# Side-chain replacements in a nanobody against a DUF1090 protein

The target is a DUF1090 domain-containing protein from Alphaproteobacteria.

Target sequence: MKMLFQTASVAAFCSLALSSITHAQSADYIAKRLTQIDANIAKFEMKMDEAGCASAEAADLIAMCERLAGRISAHTARKASYEAGVPADYSNKKVKRLNRELTKLEQKIEMLKEKLAALDTDDAEYEEMRAKFERKIAYREAKAERIRENLSSIMAERPTAE

Starting nanobody, numbered sequentially along the chain: QVQLQESGGGLVQPGGSLRLSCAASGDIGIITRTGWYRQAPGHQRELVAVKYSGVISKYTESVKGRFTISRDNARKMVYLQMNSLKPEDTAVYYCNAFIIYLSGGGSSIYAYWGQGTQVTVSS

This is the structural model for those sequences.
């Protein structure tokens, strides 16, 4: 009883103190980050409305609208990462690194998709090259998904914000 | 093949309230900018409210302070809370959403519309 009480009291006190500090920083950090991300998404959505993207027929306008849609989708993915919750002190550094890596993967995937679409269908090695690019894309998409899971796991290592 | 379905319309007295709902279903990509439009008989369809992300709501002047647009991204729902309803609010209300699809080499955006729900404000 005496040793169990001392161990429980010290562990509970330290855990509660650390959890309380982590919750406050994480909630404030997450709220601030979500506000910034939502503002960026709204800015690009307003640009899509102003440009008439829903009814675009001209090639240059379609290309611009697709770039805007790409920016919205990237920010939406970042929003989802922050909505999973992340410890403020640890996650601020690791989350930034993981999000940068995720961004690099998404850019590489888009580049590989462009190369895939540009393959000469008359090339004798077309099917082999197509399969190689598809495998490279699938590998990186799986890696991106693992990063999103790692972000969620970081959030699960601390008390839920609400 | 996205379907938007409105519900919550009906007959209400002046000063009353209604809550319109819009459910998105089908092959849903990334739901982005969402909005509500209305069309009264003999009039052009007009924007009522638009939600940019979860941050910015814009309203036509005649509904400011009375109507509130909101959305629930997890449930793929868009709402329009309509308070202090007036006879001039009588119209068919349409839900609208832009949806982004990622495909080989790029992103595409499409606008989808619901079938509409009637709101009638009369004594």
């Amino acid at each position: 009883m005496k040793m169990l009480f001392q161990t429980a009291s010290v562990a509970a006190f330290c855990s509660l103190a650390l959890s309380s500090i982590t919750h406050a920083q994480s909630a404030d950090y997450i709220a601030k980050r979500l506000t910034q991300i939502d503002a960026n998404i709204a800015k690009f959505e307003m640009k899509m409305d102003e440009a008439g993207c829903a009814s675009a027929e001209a090639a240059d306008l379609i290309a611009m609208c697709e770039r805007l849609a790409g920016r919205i989708s990237a920010h939406t993915a970042r929003k989802a990462s922050y909505e999973a919750g992340v410890p403020a002190d640890y996650s601020n550094k690791k989350v930034k690194r993981l999000n940068r890596e995720l961004t690099k993967l998404e850019q590489k995937i888009e580049m590989l998709k462009e190369k895939l679409a540009a393959l000469d269908t008359d090339d004798a090695e077309y099917e082999e090259m197509r399969a190689k690019f598809e495998r490279k894309i699938a590998y990186r998409e799986a890696k991106a998904e693992r990063i999103r899971e790692n972000l969620s796991s970081i959030m699960a290592e601390r008390p839920t914000a609400e | 093949q996205v379907q938007l379905q409105e519900s919550g319309g009906g007959l209400v007295q002046p000063g009353g309230s209604l809550r319109l709902s819009c459910a998105a279903s089908g092959d849903i990509g990334i739901i982005t900018r969402t909005g509500w439009y209305r069309q009264a008989p003999g009039h052009q369809r007009e924007l009522v409210a638009v939600k940019y992300s979860g941050v910015i709501s814009k309203y036509t002047e005649s509904v400011k302070g009375r109507f509130t647009i909101s959305r629930d991204n997890a449930r793929k729902m868009v709402y329009l809370q309509m308070n202090s309803l007036k006879p001039e609010d009588t119209a068919v209300y349409y839900c609208n959403a832009f949806i982004i699809y990622l495909s080989g080499g790029g992103s595409s955006i499409y606008a989808y519309w619901g079938q509409g729900t009637q709101v009638t404000v009369s004594s």

All structures, and all judgments of whether binding rises, falls or holds, are computed rather than measured.

## 1. S53→K and G105→R

Consider S53→K with G105→R: relative to the starting design, predicted affinity is lowered. In CDR2, lysine loses serine's hydrogen bond to target D38 and brings a positive charge near target K79, a plausible source of repulsion. Binder position 105 makes no steady contact in either form. The starting design remains the incumbent.

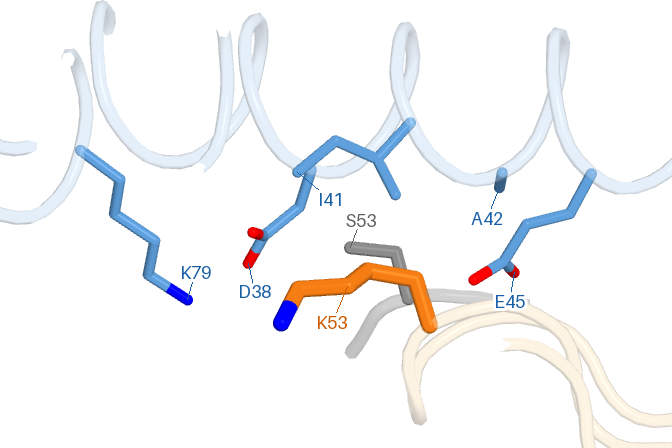
S53→K beside target D38, E45 and K79, with the old side chain gray, the new one orange and target residues blue. Dashes in these pictures mark polar contacts in a single prediction; a bond that most other predictions lack is treated as absent in the text.

## 2. S53→G and L102→P

The candidate carrying S53→G and L102→P is predicted to bind about as well as the incumbent. Glycine gives up contacts with target D38, I41 and A42 but keeps the backbone hydrogen bond to target E45, suggesting that the serine side chain is dispensable. Binder residue 102 only grazes target S73, whether leucine or proline. The incumbent stays.

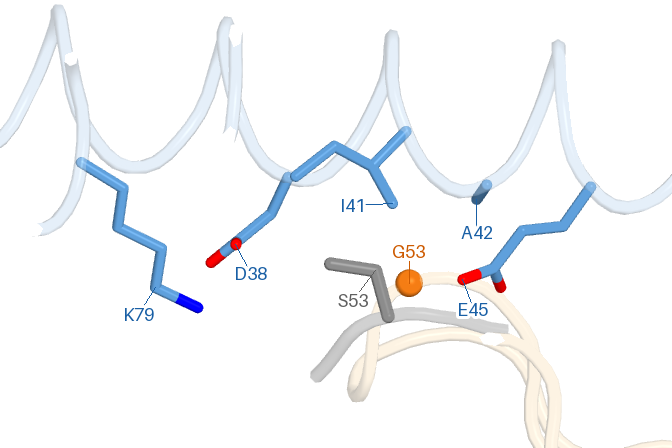
S53→G with target D38, I41, A42 and E45.

## 3. G54→N and Y101→R

With G54→N and Y101→R in place, the binder is predicted to outbind the incumbent. Neither position contacts the target steadily before or after, so direct contacts do not explain the gain. Elsewhere, binder I109 gains packing against target C53 and C65, while CDR1 loses some contact with target T76 and E45, including the hydrogen bond from binder T32. Both replacements are carried forward.

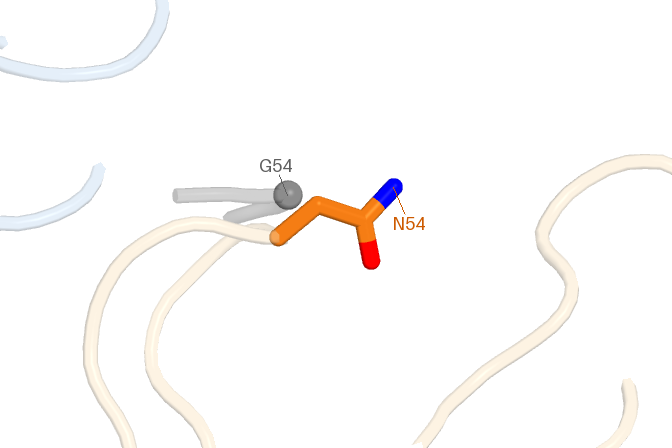
G54→N, with no target residue near enough to be drawn.

## 4. Y52→F and S53→F

For Y52→F with S53→F, predicted affinity is sharply down. In the incumbent, Y52 lies against target A42, E45, M46 and D49 and hydrogen-bonds to D49. The candidate cannot be placed reliably on the target. Removing the tyrosine hydroxyl may be responsible, as may crowding a ring against target I41 and A42 where serine sat. Neither replacement is kept.

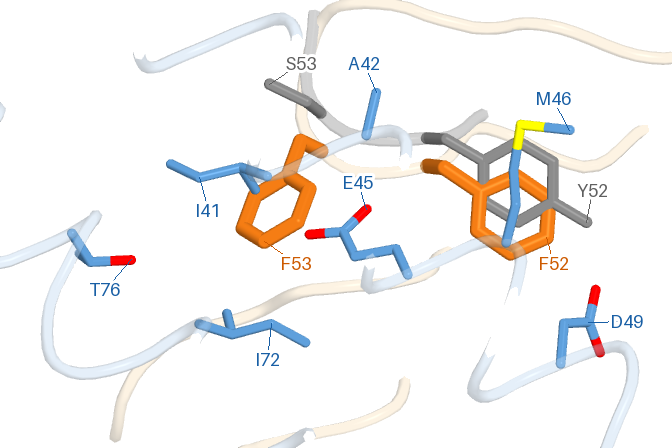
Y52→F and S53→F laid onto the earlier pose, near target I41, A42, E45, M46 and D49.

## 5. S53→G

Relative to the incumbent, S53→G makes the modelled interaction stronger. Packing against target I41 and A42 disappears, the backbone hydrogen bond to target E45 persists, and binder framework residue R71 gains a salt bridge to E45. Removing the side chain may let the loop settle so that these charges pair. The neutral result of candidate 2 could reflect either its accompanying proline or its earlier background. G53 is carried forward.

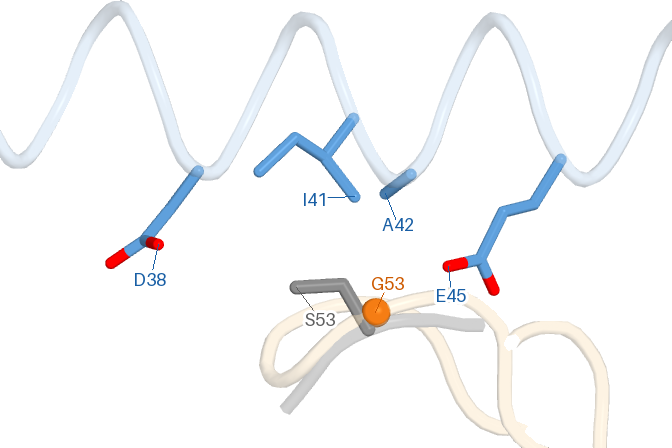
S53→G beside target D38, I41, A42 and E45.

## 6. Y52→G and G53→D

The pair Y52→G and G53→D is predicted to underperform the incumbent by a wide margin. No dependable bound arrangement emerges. Glycine at 52 removes the ring that covers the target helix from A42 to D49, while aspartate at 53 would put a negative charge beside target E45. Either could be damaging, and both are discarded.

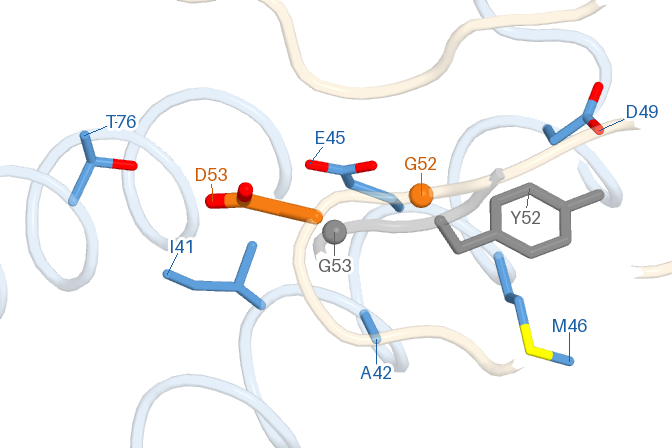
Y52→G and G53→D laid onto the earlier pose, near target A42, E45, M46 and D49.

## 7. T32→V and G53→P

Consider T32→V with G53→P: computed affinity falls far below the incumbent's. The binder's position becomes uncertain. Proline lacks an amide hydrogen and restricts the backbone, so it could disrupt the bond between binder G53 and target E45. Valine also removes a hydroxyl from a CDR1 residue touching E45, and the two effects cannot be separated. The incumbent is retained.

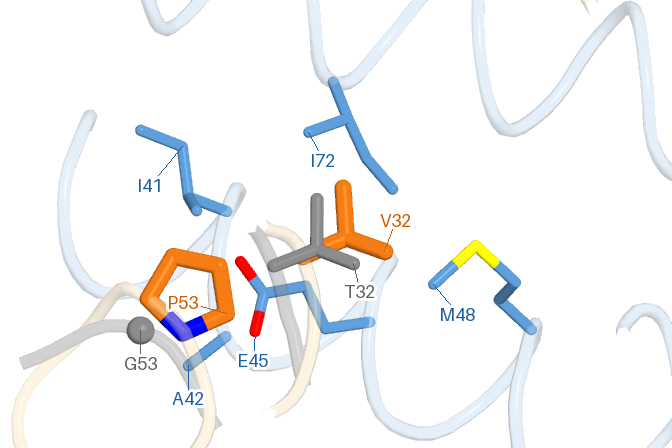
T32→V and G53→P laid onto the earlier pose, near target I41, E45, M48 and I72.

## 8. T32→N

The T32→N candidate is predicted to bind much worse than the incumbent. Asparagine touches target E45 as threonine does, and binder R33 gains contact there, but the salt bridge from binder R71 to E45 is lost. The more polar amide may disturb the arrangement around this glutamate. The replacement is dropped.

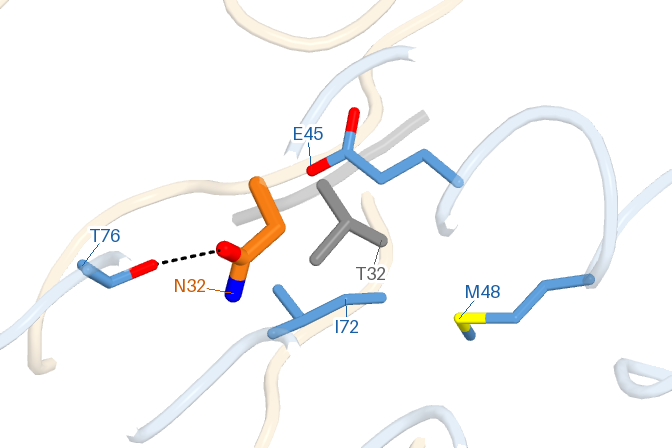
T32→N with target E45, M48, I72 and T76.

## 9. T32→I and I99→T

With T32→I and I99→T in place, the binder is expected to outbind the incumbent. The pose shifts, and residue 32 leaves target E45 to nestle against target M48, D49, C53 and A54, a largely nonpolar patch suited to isoleucine. Binder I30 moves from target S73 to A69 and I72, and binder I31 now meets E45. Binder R33 loses its backbone bond to E45, and binder F98 its contact with M48.

Residue 99 has no steady target contact in either form. The contacts point toward I32, but an indirect contribution from T99 cannot be excluded. Both are carried forward.

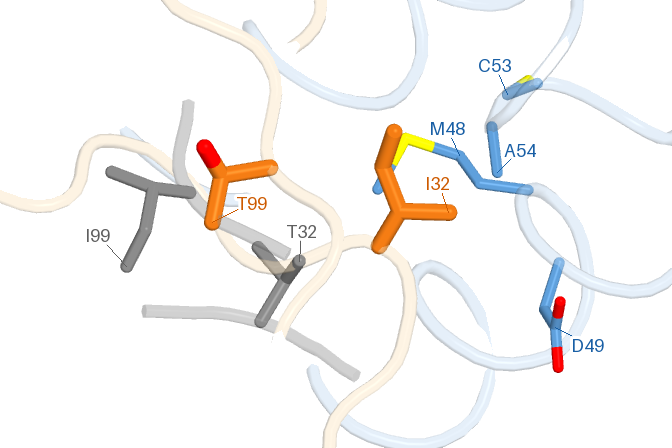
T32→I and I99→T, with the old binder laid onto the new pose, near target M48, D49, C53 and A54.

## 10. R33→F and G106→K

For R33→F with G106→K, predicted affinity drops steeply. Phenylalanine cannot reproduce the salt bridge from binder R33 to target D49, and the complex can no longer be modelled with confidence. Binder G106 only brushes target E66, so the missing charge pair seems the likelier cause, although it is not isolated. The incumbent stands.

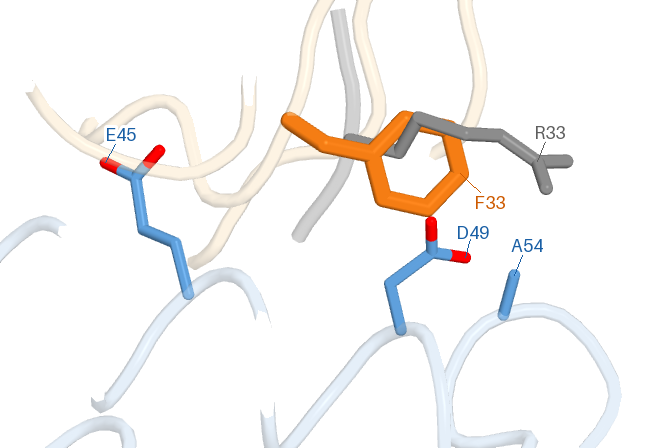
R33→F laid onto the earlier pose, near target E45, D49 and A54.

## 11. I100→F

Relative to the incumbent, I100→F makes the predicted interaction much weaker. This CDR3 residue keeps target E66 and A69 but trades C65 for M48. Binder I109 gains target C53, while binder S107 loses its hydrogen bond to E66 and binder I31 leaves target E45. The larger ring appears to displace its neighbors, and isoleucine is retained.

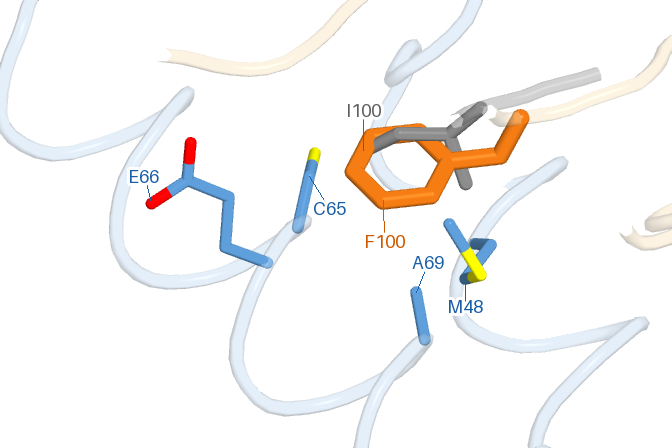
I100→F among target M48, C65, E66 and A69.

## 12. R33→D and I109→W

The pair R33→D and I109→W is computed to fall far short of the incumbent. No reliable placement is found. Aspartate would face target D49 with a like charge where arginine forms a salt bridge, and tryptophan adds considerable bulk beside target A54. Both are plausible liabilities, and neither is adopted.

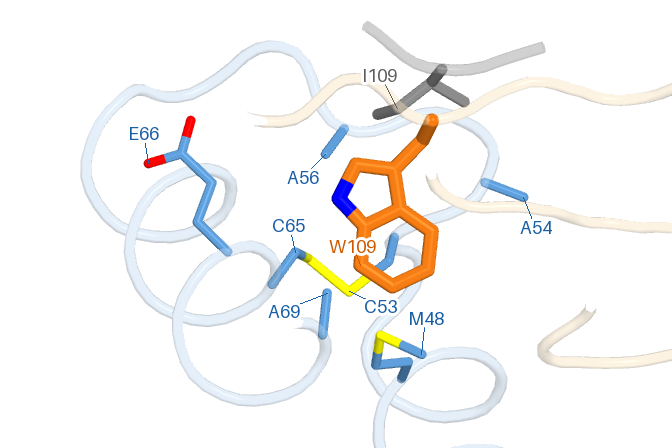
I109→W laid onto the earlier pose, near target M48, C53, A54 and C65.

## 13. I109→W

Consider I109→W alone: predicted affinity is greatly lowered relative to the incumbent. Tryptophan adds target M48 and C53 to the existing A54 contact, but binder I30, I31 and I32 lose contact with target A69, E45 and D49, respectively. Extra local packing seems to come at the expense of CDR1, and I109 stays.

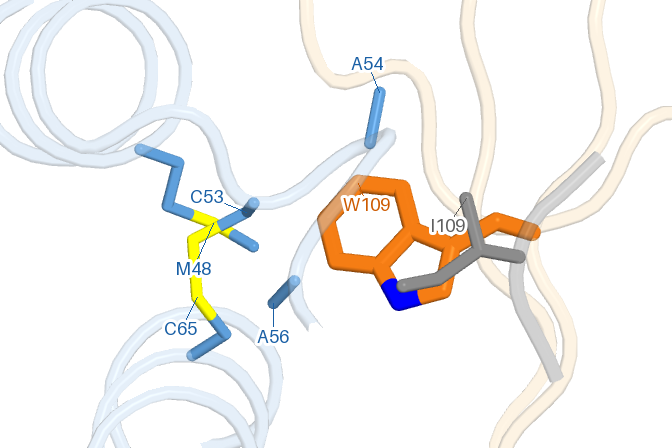
I109→W with target M48, C53, A54, A56 and C65.

## 14. Y52→L

The Y52→L candidate is expected to bind far worse than the incumbent. Its position on the target is unresolved. Leucine is hydrophobic but offers neither the broad ring that rests on target A42, E45 and M46 nor the hydroxyl for target D49. Hydrophobicity alone thus appears insufficient here, and tyrosine is kept.

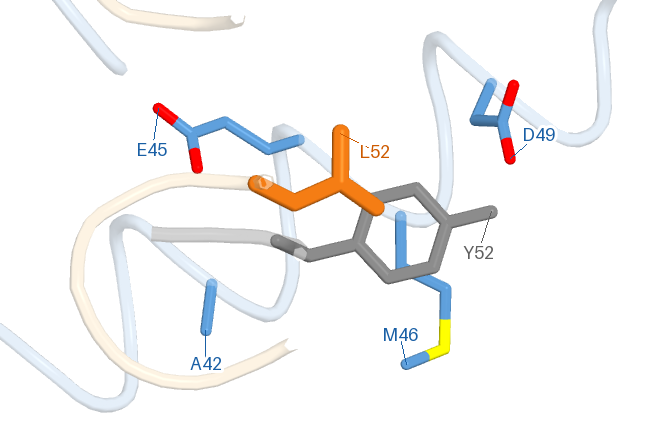
Y52→L laid onto the earlier pose, near target A42, E45, M46 and D49.

## 15. I56→F and F98→Y

With I56→F and F98→Y in place, the binder is predicted to underperform the incumbent severely. Residue 56 still meets target A42 and M46, and residue 98 still meets target A54. Binder I32 loses contact with target D49, but this hardly explains so large a decline. Neither replacement is carried forward.

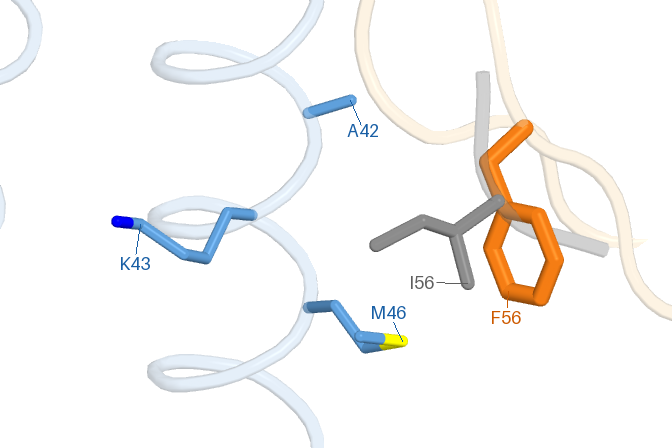
I56→F beside target A42, K43 and M46.

## 16. I109→Y

For I109→Y, computed affinity is far below the incumbent's. Tyrosine reaches target C53 as well as A54, but the pose shifts, binder I32 loses those same residues, and binder I31 leaves target E45. As with tryptophan, an aromatic side chain here appears to unseat CDR1. The incumbent is unchanged.

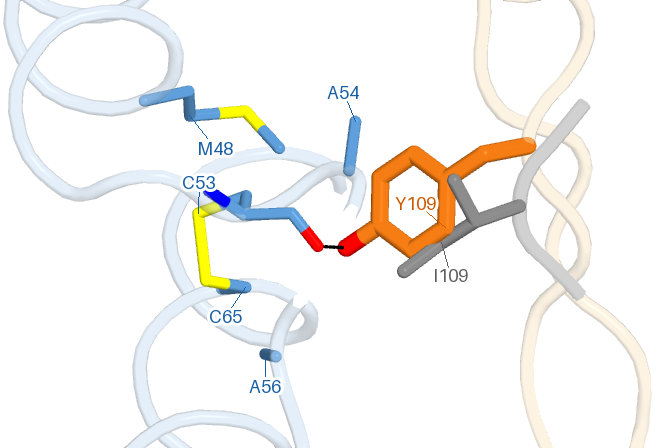
I109→Y with target M48, C53, A54 and C65.

## 17. I30→L

Relative to the incumbent, I30→L greatly weakens the modelled interaction. Residue 30 moves from target A69 and I72 to T76 as the pose shifts. Binder I32 leaves target D49 and C53 and gains E45, which binder I31 loses. New contacts from binder I100 to target I72 and binder I109 to target M48 do not appear to compensate. Because the two side chains are isomers, branching probably matters. I30 is retained.

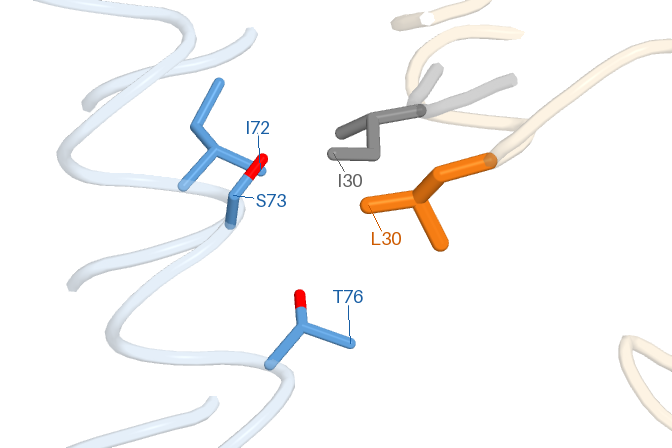
I30→L, with the old binder laid onto the new pose, near target I72, S73 and T76.

## 18. G53→A and I56→D

The pair G53→A and I56→D is predicted to trail the incumbent by a large margin. The candidate yields no trustworthy complex. Alanine adds a methyl group where the backbone approaches target E45, and aspartate would place a charge against nonpolar target A42 and M46. Their separate costs are unknown, and both are rejected.

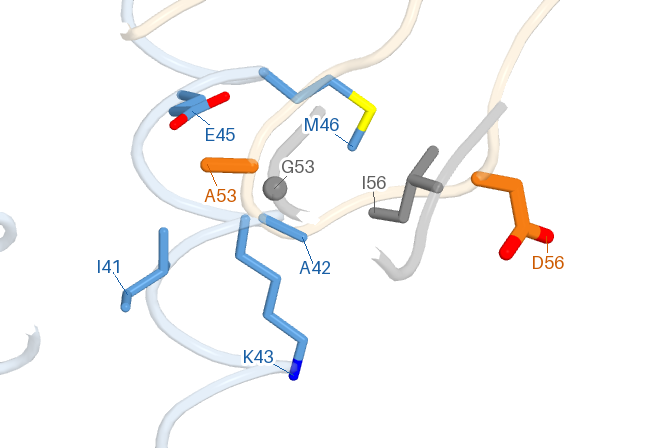
G53→A and I56→D laid onto the earlier pose, near target I41, A42, E45 and M46.

## Final design and target preferences

Candidate 9 is the overall best and is predicted to bind far better than the starting design. It carries T32→I, S53→G, G54→N, I99→T and Y101→R, and its interface is modelled with confidence.

Final sequence: QVQLQESGGGLVQPGGSLRLSCAASGDIGIIIRTGWYRQAPGHQRELVAVKYGNVISKYTESVKGRFTISRDNARKMVYLQMNSLKPEDTAVYYCNAFTIRLSGGGSSIYAYWGQGTQVTVSS

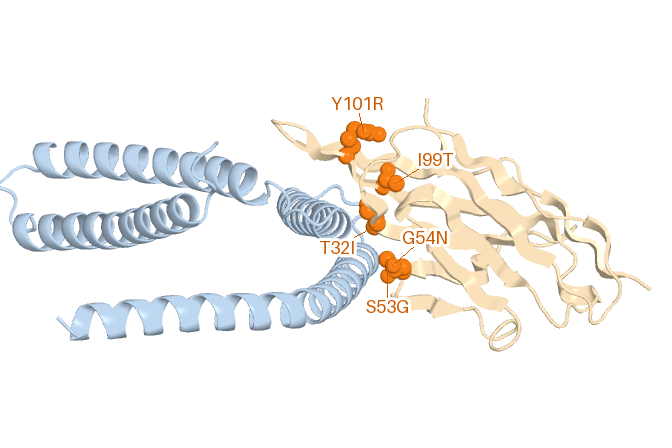
The whole final complex, with the target pale blue, the binder pale orange and side chains that differ from the start as orange spheres.

The predictions favor a binder that complements the target's acidic helical surface. Binder R33, K58 and R71 form salt bridges to target D49, E50 and E45, respectively, and binder S107 hydrogen-bonds to target E66. In CDR2, they favor tyrosine at 52 for its ring and its bond to D49, and glycine at 53, whose backbone bonds to E45.

Around these polar anchors, the favored packing is mostly aliphatic: binder I30 against target A69 and I72, I32 against target M48, C53 and A54, I56 against target A42 and M46, I100 against target C65 and A69, and I109 against target A54. Binder N54, T99 and R101 accompany gains but have no steady contacts, so their roles remain unclear.

The predictions disfavor aromatic bulk at binder positions 100 and 109, leucine at 30 or 52, and asparagine at 32. Paired replacements also argue, less directly, against removing the positive charge at 33, placing bulk, charge or proline at 53, and putting a ring or an acid at 56. Added local contact is not favored when it pulls CDR1 out of place.